# Nanobody variants against RimM

The target is RimM, a ribosome maturation factor from Bacillota. The sequence shown may be one domain of it.

Target sequence: MSNGRIVLAEVLRIRGLKGEIKVRMADGRPDRFPQGCKVMCASGRELTVTRYRVQDHFGYLQFAEIASAEEAQELVGETLLVNEERLPTPKKDHYYVKDLLGIQVFRADGSLLGTLQEVVENPAQDLYRIQTEEGKDILLPAVKSFIRQVDVKNKRMQVTLIEGME

Starting nanobody: QVQLQESGGGLVQPGGSLRLSCAASGFIENVFMESWVRQAPGEGREWVSFIVPDDGYTYYADSVKGRFTIARDNVKNTLYLLMDSLKSDDTAVYYCAKYAEDDDGNLLVYWGQGTQVTVSS

Structure prediction before any mutation:
Amino acid sequence: MSNGRIVLAEVLRIRGLKGEIKVRMADGRPDRFPQGCKVMCASGRELTVTRYRVQDHFGYLQFAEIASAEEAQELVGETLLVNEERLPTPKKDHYYVKDLLGIQVFRADGSLLGTLQEVVENPAQDLYRIQTEEGKDILLPAVKSFIRQVDVKNKRMQVTLIEGME
Amino acid sequence: QVQLQESGGGLVQPGGSLRLSCAASGFIENVFMESWVRQAPGEGREWVSFIVPDDGYTYYADSVKGRFTIARDNVKNTLYLLMDSLKSDDTAVYYCAKYAEDDDGNLLVYWGQGTQVTVSS
Repeated sequence: MSNGRIVLAEVLRIRGLKGEIKVRMADGRPDRFPQGCKVMCASGRELTVTRYRVQDHFGYLQFAEIASAEEAQELVGETLLVNEERLPTPKKDHYYVKDLLGIQVFRADGSLLGTLQEVVENPAQDLYRIQTEEGKDILLPAVKSFIRQVDVKNKRMQVTLIEGME
Repeated sequence: QVQLQESGGGLVQPGGSLRLSCAASGFIENVFMESWVRQAPGEGREWVSFIVPDDGYTYYADSVKGRFTIARDNVKNTLYLLMDSLKSDDTAVYYCAKYAEDDDGNLLVYWGQGTQVTVSS
């Protein structure tokens, strides 16, 4: 342990034009980079995570301080660290896909809406596909204003919908 | 306060085309979704299409899939709905909406005033 710092990831290369980077994660935990967390490069530079996703065992990160591929290129080869005392705790809205598939989805009033059939993973915004009791599909952005509560242990999710979504 | 304004509606014959536009009077932070919603006389609102701004993911209701296209011009910050092969069933007031989330997870929805689309022979 280097002065109470924990290695989170190694930056492998850039991805795309908006400053996304591909990283090799040190421990494989998908919840290491919650939105808003601060990480440090081994070079001393501090970065603020704005987006994190996992694909094919690699992490993909975007930072508030990095908006272009040219800026992101400066990070290639960096080691991303966090102080041990500042390890991010899992956010309530950061879940494994396997734990969400088949989860029962309830409306705000407690009535059953349906079952989560698919997580549509996108770089900026994941969406949940929910099949209703009537057999219709609802495609719902996975944001806190819609996804009110997720209980993976009991296989229940509570959502709030806007008029017309059903 | 930011306001949305639709334009491009009008009267068109079946099989015709229209392009709707939605302009915002200012910047809205943390928009995660933008949509077109229509309402025919005496009916509820129907979500026609939405787009996730940054990754470009699009959704279409079955009633319009293959005929309508949602698009953004990121430079002009303008949302479009390109409507082809219009049918009488497409007659409605069309609203654009932008959906933002504040830091506490509260939903903020910005609606336009609506633009009439009438498809009649």

The site on RimM includes strand residues Val120, Leu127, Leu139 and Pro141, and loop stretches Asn122–Gln125, Val143–Phe146 and Ile162–Met165. Nanobody residues are numbered sequentially, not by an antibody scheme.

All structures and binding effects here are computed estimates that experiments would have to confirm. Each step makes one change to the best design so far and is compared with it.

## Step 1: G105H

Should I prioritize G105H when choosing which binders to make?

Prediction: Yes; binding is expected to rise. In CDR3, Gly105 hydrogen-bonds through its backbone to target Arg148. Histidine gives up that bond but rests against target Lys144, and this added side-chain contact may explain the gain, although other contacts shift too. G105H is carried forward.

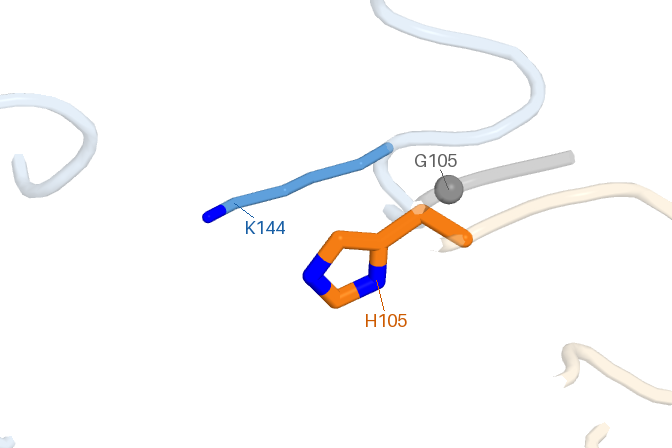
G105H beside target Lys144, with the old residue in gray, the new in orange and target residues in blue. Throughout, dashed lines are the polar contacts of just the one model drawn; the discussion ignores those that don't recur across predictions.

## Step 2: H105D

I'm thinking about H105D for the binder. Is it worth it?

Prediction: Probably not; binding is predicted to fall. Aspartate keeps the contact with target Lys144 and adds a salt bridge to it. That charge pair may not repay the cost of stripping water from the carboxylate. His105 stays.

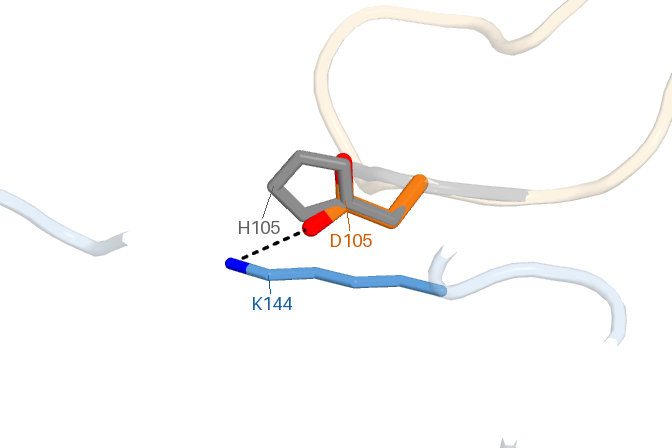
H105D near target Lys144, with the old binder laid onto the new pose.

## Step 3: F50M

Would you keep the F50M variant or drop it?

Prediction: Drop it; modelled binding suffers. Phe50 in CDR2 lies against target Leu127 and Leu139. Methionine reaches both, but its flexible chain probably covers these leucines less well than a rigid ring.

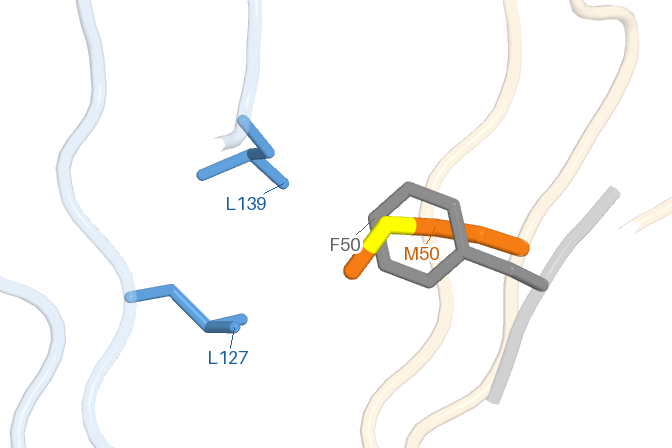
F50M with target Leu127 and Leu139.

## Step 4: D54A

Does D54A make this nanobody a weaker binder?

Prediction: Not weaker, just about equivalent in the model. Asp54 in CDR2 contacts target Ala124, which alanine only grazes. The carboxylate seems to offer little net benefit here, and the change is not adopted at this step.

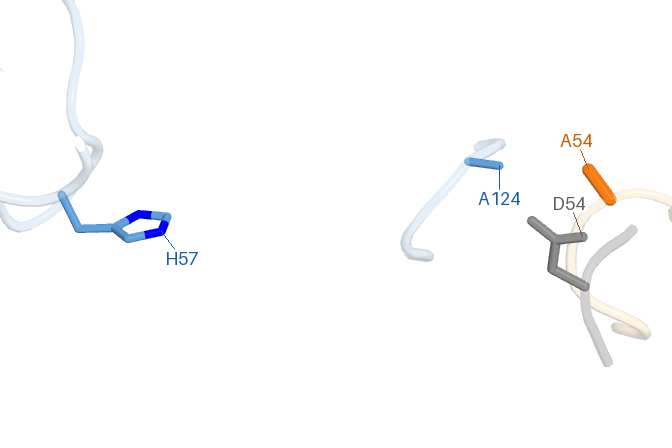
D54A with target His57 and Ala124.

## Step 5: Y57W

Which word fits the Y57W variant's binding: stronger or weaker?

Prediction: Weaker, as computed. Tyr57 in CDR2 touches target Val120, Leu127 and Leu139, and its backbone hydrogen-bonds to target Asn122. Tryptophan touches Asn122 but loses that bond and the Leu139 contact, suggesting that the larger ring fits less well.

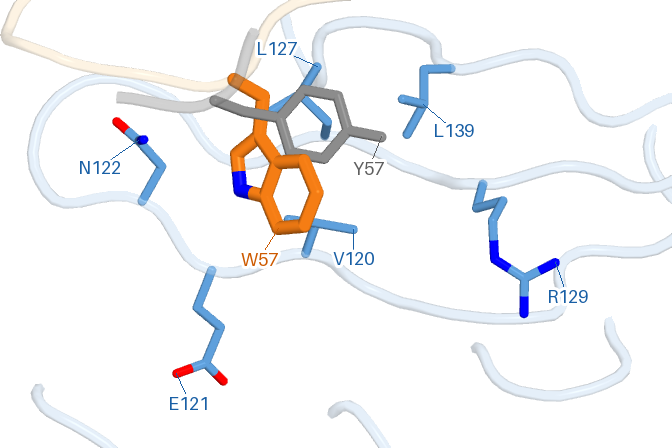
Y57W among target Val120, Asn122, Leu127 and Leu139.

## Step 6: F50I

Should F50I be a priority to make?

Prediction: No; expected binding falls sharply. The variant yields no reliable model of the complex. Isoleucine is hydrophobic, but its short, branched shape may fail to span target Leu127 and Leu139 as phenylalanine does.

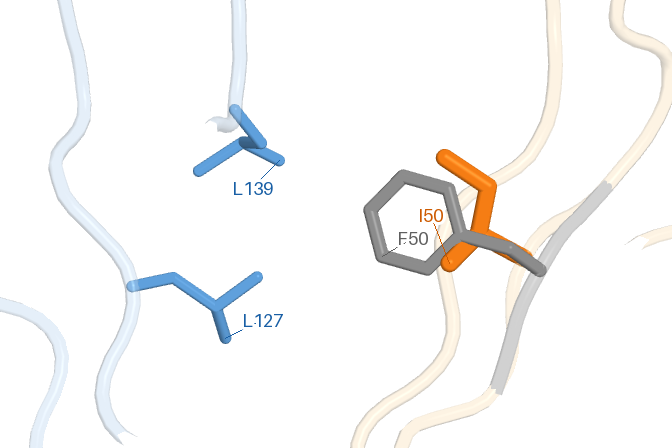
F50I laid onto the earlier design's pose, beside target Leu127 and Leu139.

## Step 7: L107F

Is L107F worth trying?

Prediction: Probably not; a large loss of binding is predicted. Leu107 in CDR3 nestles against target Phe146 and Ile162. The variant cannot be placed with confidence, perhaps because a ring is too bulky for that space.

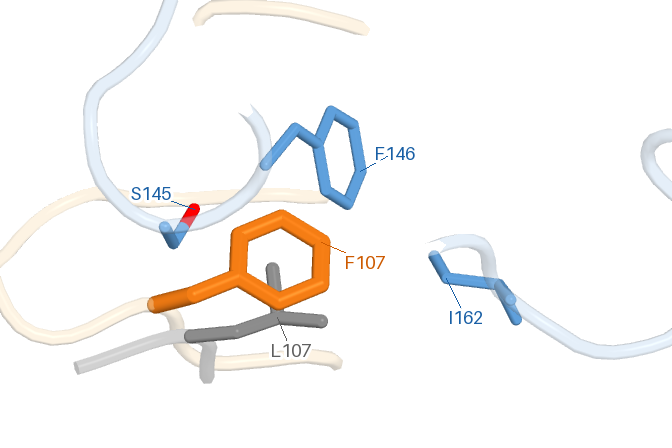
L107F overlaid on the earlier pose, near target Ser145, Phe146 and Ile162.

## Step 8: E101L

Would you keep E101L or drop it?

Prediction: Drop it; computed binding suffers badly. Glu101 in CDR3 hydrogen-bonds to the backbone of target Lys144 and Ser145, and to the Ser145 side chain. Leucine's side chain can make none of these bonds, which may be why no convincing bound arrangement emerges.

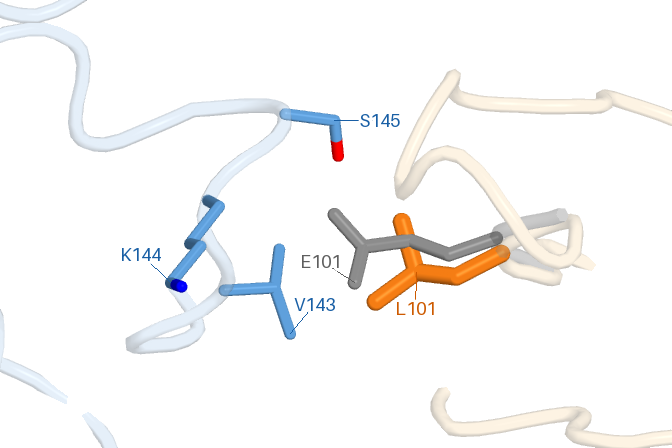
E101L placed on the earlier pose, beside target Val143, Lys144 and Ser145.

## Step 9: L107G

Could you tell me whether L107G weakens binding?

Prediction: Yes, it is expected to be far weaker. Glycine removes the side chain that meets target Phe146 and Ile162, and the binding geometry becomes uncertain. Together with L107F, this suggests that the spot needs filling with something of leucine's size.

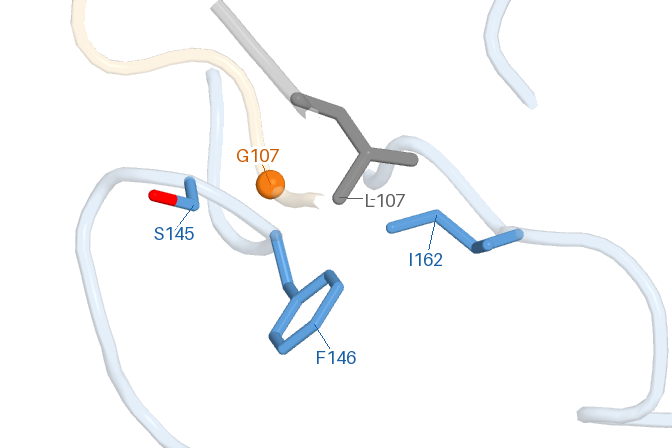
L107G with target Ser145, Phe146 and Ile162.

## Step 10: Y59K

Is binding stronger or weaker with Y59K?

Prediction: Much weaker in the model. Tyr59 in CDR2 leans on target Leu139. Lysine would replace that ring with a charged chain beside a hydrophobic patch, a plausible penalty, though there is no dependable structure to check.

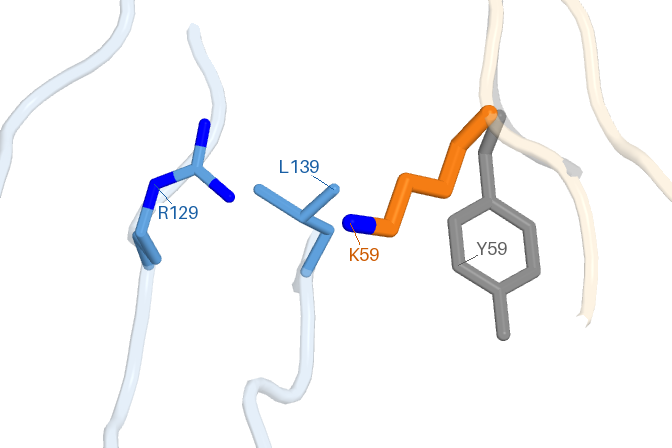
Y59K superimposed on the earlier pose, near target Arg129 and Leu139.

## Step 11: F32Y

Should I put F32Y high on my list?

Prediction: No, move it down; predicted binding falls. Phe32 in CDR1 contacts target Gln125, Pro141, Val143 and Phe146. Tyrosine keeps them all and adds a hydrogen bond to target Ser145, so the contacts do not explain the loss. Partly burying a hydroxyl may cost more than the bond returns.

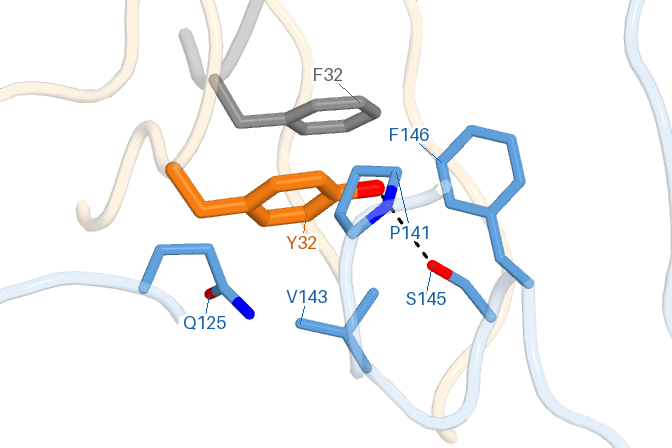
F32Y among target Gln125, Pro141, Val143, Ser145 and Phe146.

## Step 12: F50E

I'm considering F50E. Is it worthwhile?

Prediction: Probably not; binding is predicted to drop steeply. No trustworthy complex is obtained. Glutamate would put a charge where phenylalanine covers target Leu127 and Leu139, whose side chains offer it no polar partner.

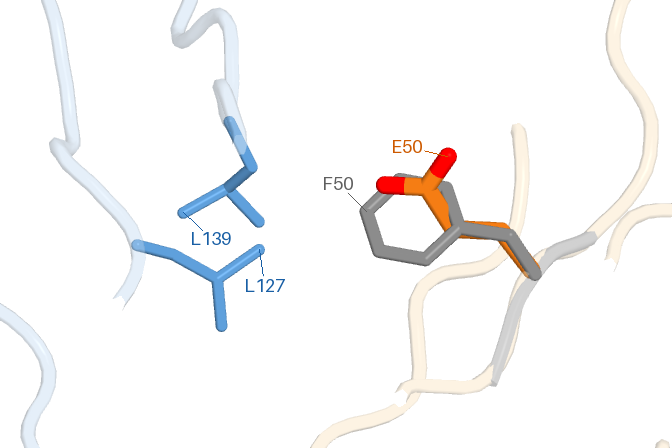
F50E laid onto the earlier pose, beside target Leu127 and Leu139.

## Step 13: Y99V

Is Y99V one to keep or to drop?

Prediction: Keep it; modelled binding improves. At this CDR3 position, both tyrosine and valine touch target Ile162. Elsewhere, binder Met33 regains a contact with target Phe146, and binder Asp55 a hydrogen bond to the target Ala124 backbone, while other contacts lapse. The same shifts bring no gain in step 4, so the benefit may instead come from the easier fit of a smaller side chain. Y99V is carried forward with G105H.

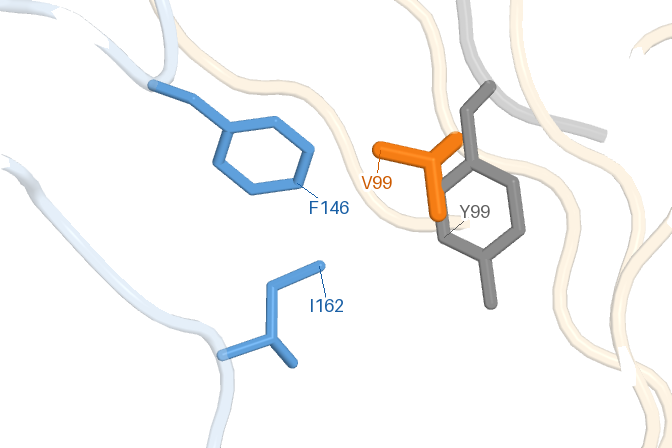
Y99V with target Phe146 and Ile162.

## Step 14: D54A

With Val99 now in the binder, does D54A weaken binding?

Prediction: Not weaker; it is computed to be stronger, in fact. Both aspartate and alanine now only brush target Ala124, so the contacts offer no explanation. The contrast with step 4 suggests that a change's effect can depend on the rest of the design. D54A is carried forward.

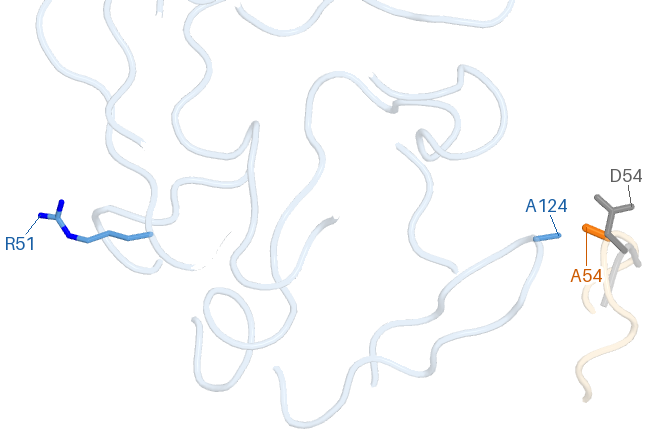
D54A with target Arg51 and Ala124.

## Step 15: D55N

Which describes binding with D55N: stronger or weaker?

Prediction: Weaker, by the model's estimate. Asp55 in CDR2 touches target Asn122 and Ala124 and hydrogen-bonds to the target backbone at Ala124 and Gln125. Asparagine loses both links to Ala124, perhaps because an amide accepts hydrogen bonds less well than a carboxylate.

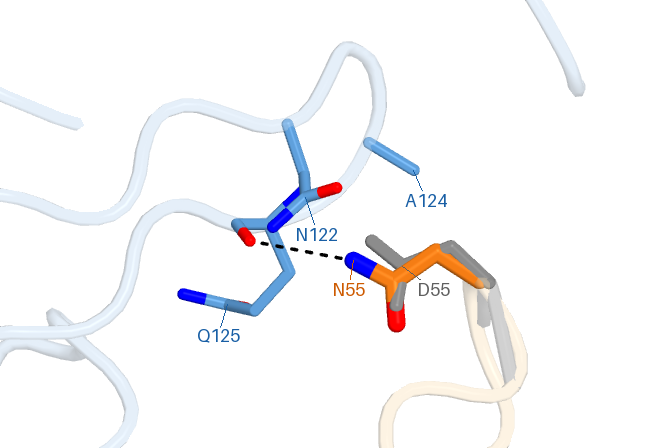
D55N near target Asn122, Ala124 and Gln125, with the old binder laid onto the new pose.

## Step 16: D55S

Should I prioritize D55S?

Prediction: No; binding is expected to fall. Serine hydrogen-bonds to target Asn122 but loses aspartate's bonds to the target backbone at Ala124 and Gln125. It is probably too short to hold this loop in the same way.

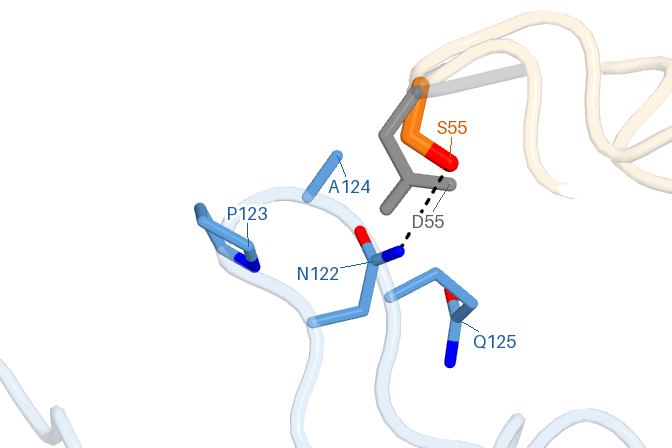
D55S with target Asn122, Pro123, Ala124 and Gln125.

## The best design: D54A/Y99V/G105H

The best design overall carries D54A/Y99V/G105H. It is predicted to bind far better than the start, and its interface is modelled with confidence.

Final nanobody: QVQLQESGGGLVQPGGSLRLSCAASGFIENVFMESWVRQAPGEGREWVSFIVPADGYTYYADSVKGRFTIARDNVKNTLYLLMDSLKSDDTAVYYCAKVAEDDDHNLLVYWGQGTQVTVSS

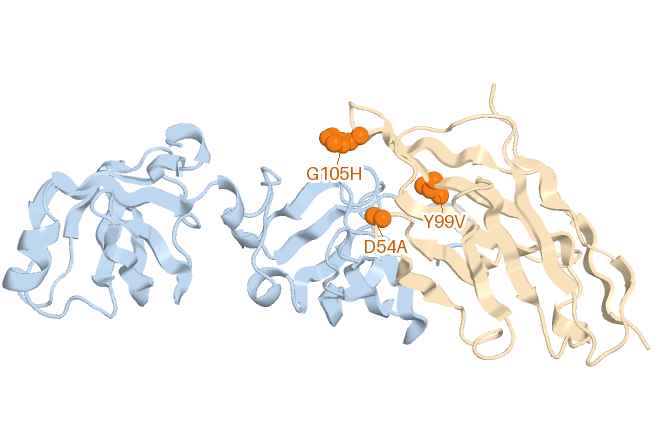
The final complex, with the target in pale blue, the binder in pale orange and the side chains changed by D54A/Y99V/G105H as orange spheres.

## What RimM wants from a binder

The predictions favor well-fitted hydrophobic side chains. Binder Phe50, Tyr57 and Tyr59 lay aromatic rings over the patch around target Leu127 and Leu139, while binder Phe32 and Leu107 meet target Phe146. Framework Trp47 of the binder also contacts target Ile162, Gly164 and Met165, though no step tests it.

At the target's loops, they favor carboxylates that accept backbone hydrogen bonds, supplied by binder Asp55 and Glu101. They also prefer histidine at binder position 105, compact valine at 99 and, with that valine present, alanine at 54.

The changes to avoid most, by predicted loss of binding, are glutamate or isoleucine at binder position 50, lysine at 59, leucine at 101, and a side chain enlarged or removed at 107. An added polar contact is not enough: F32Y and H105D each gain one, yet both are predicted to bind more weakly.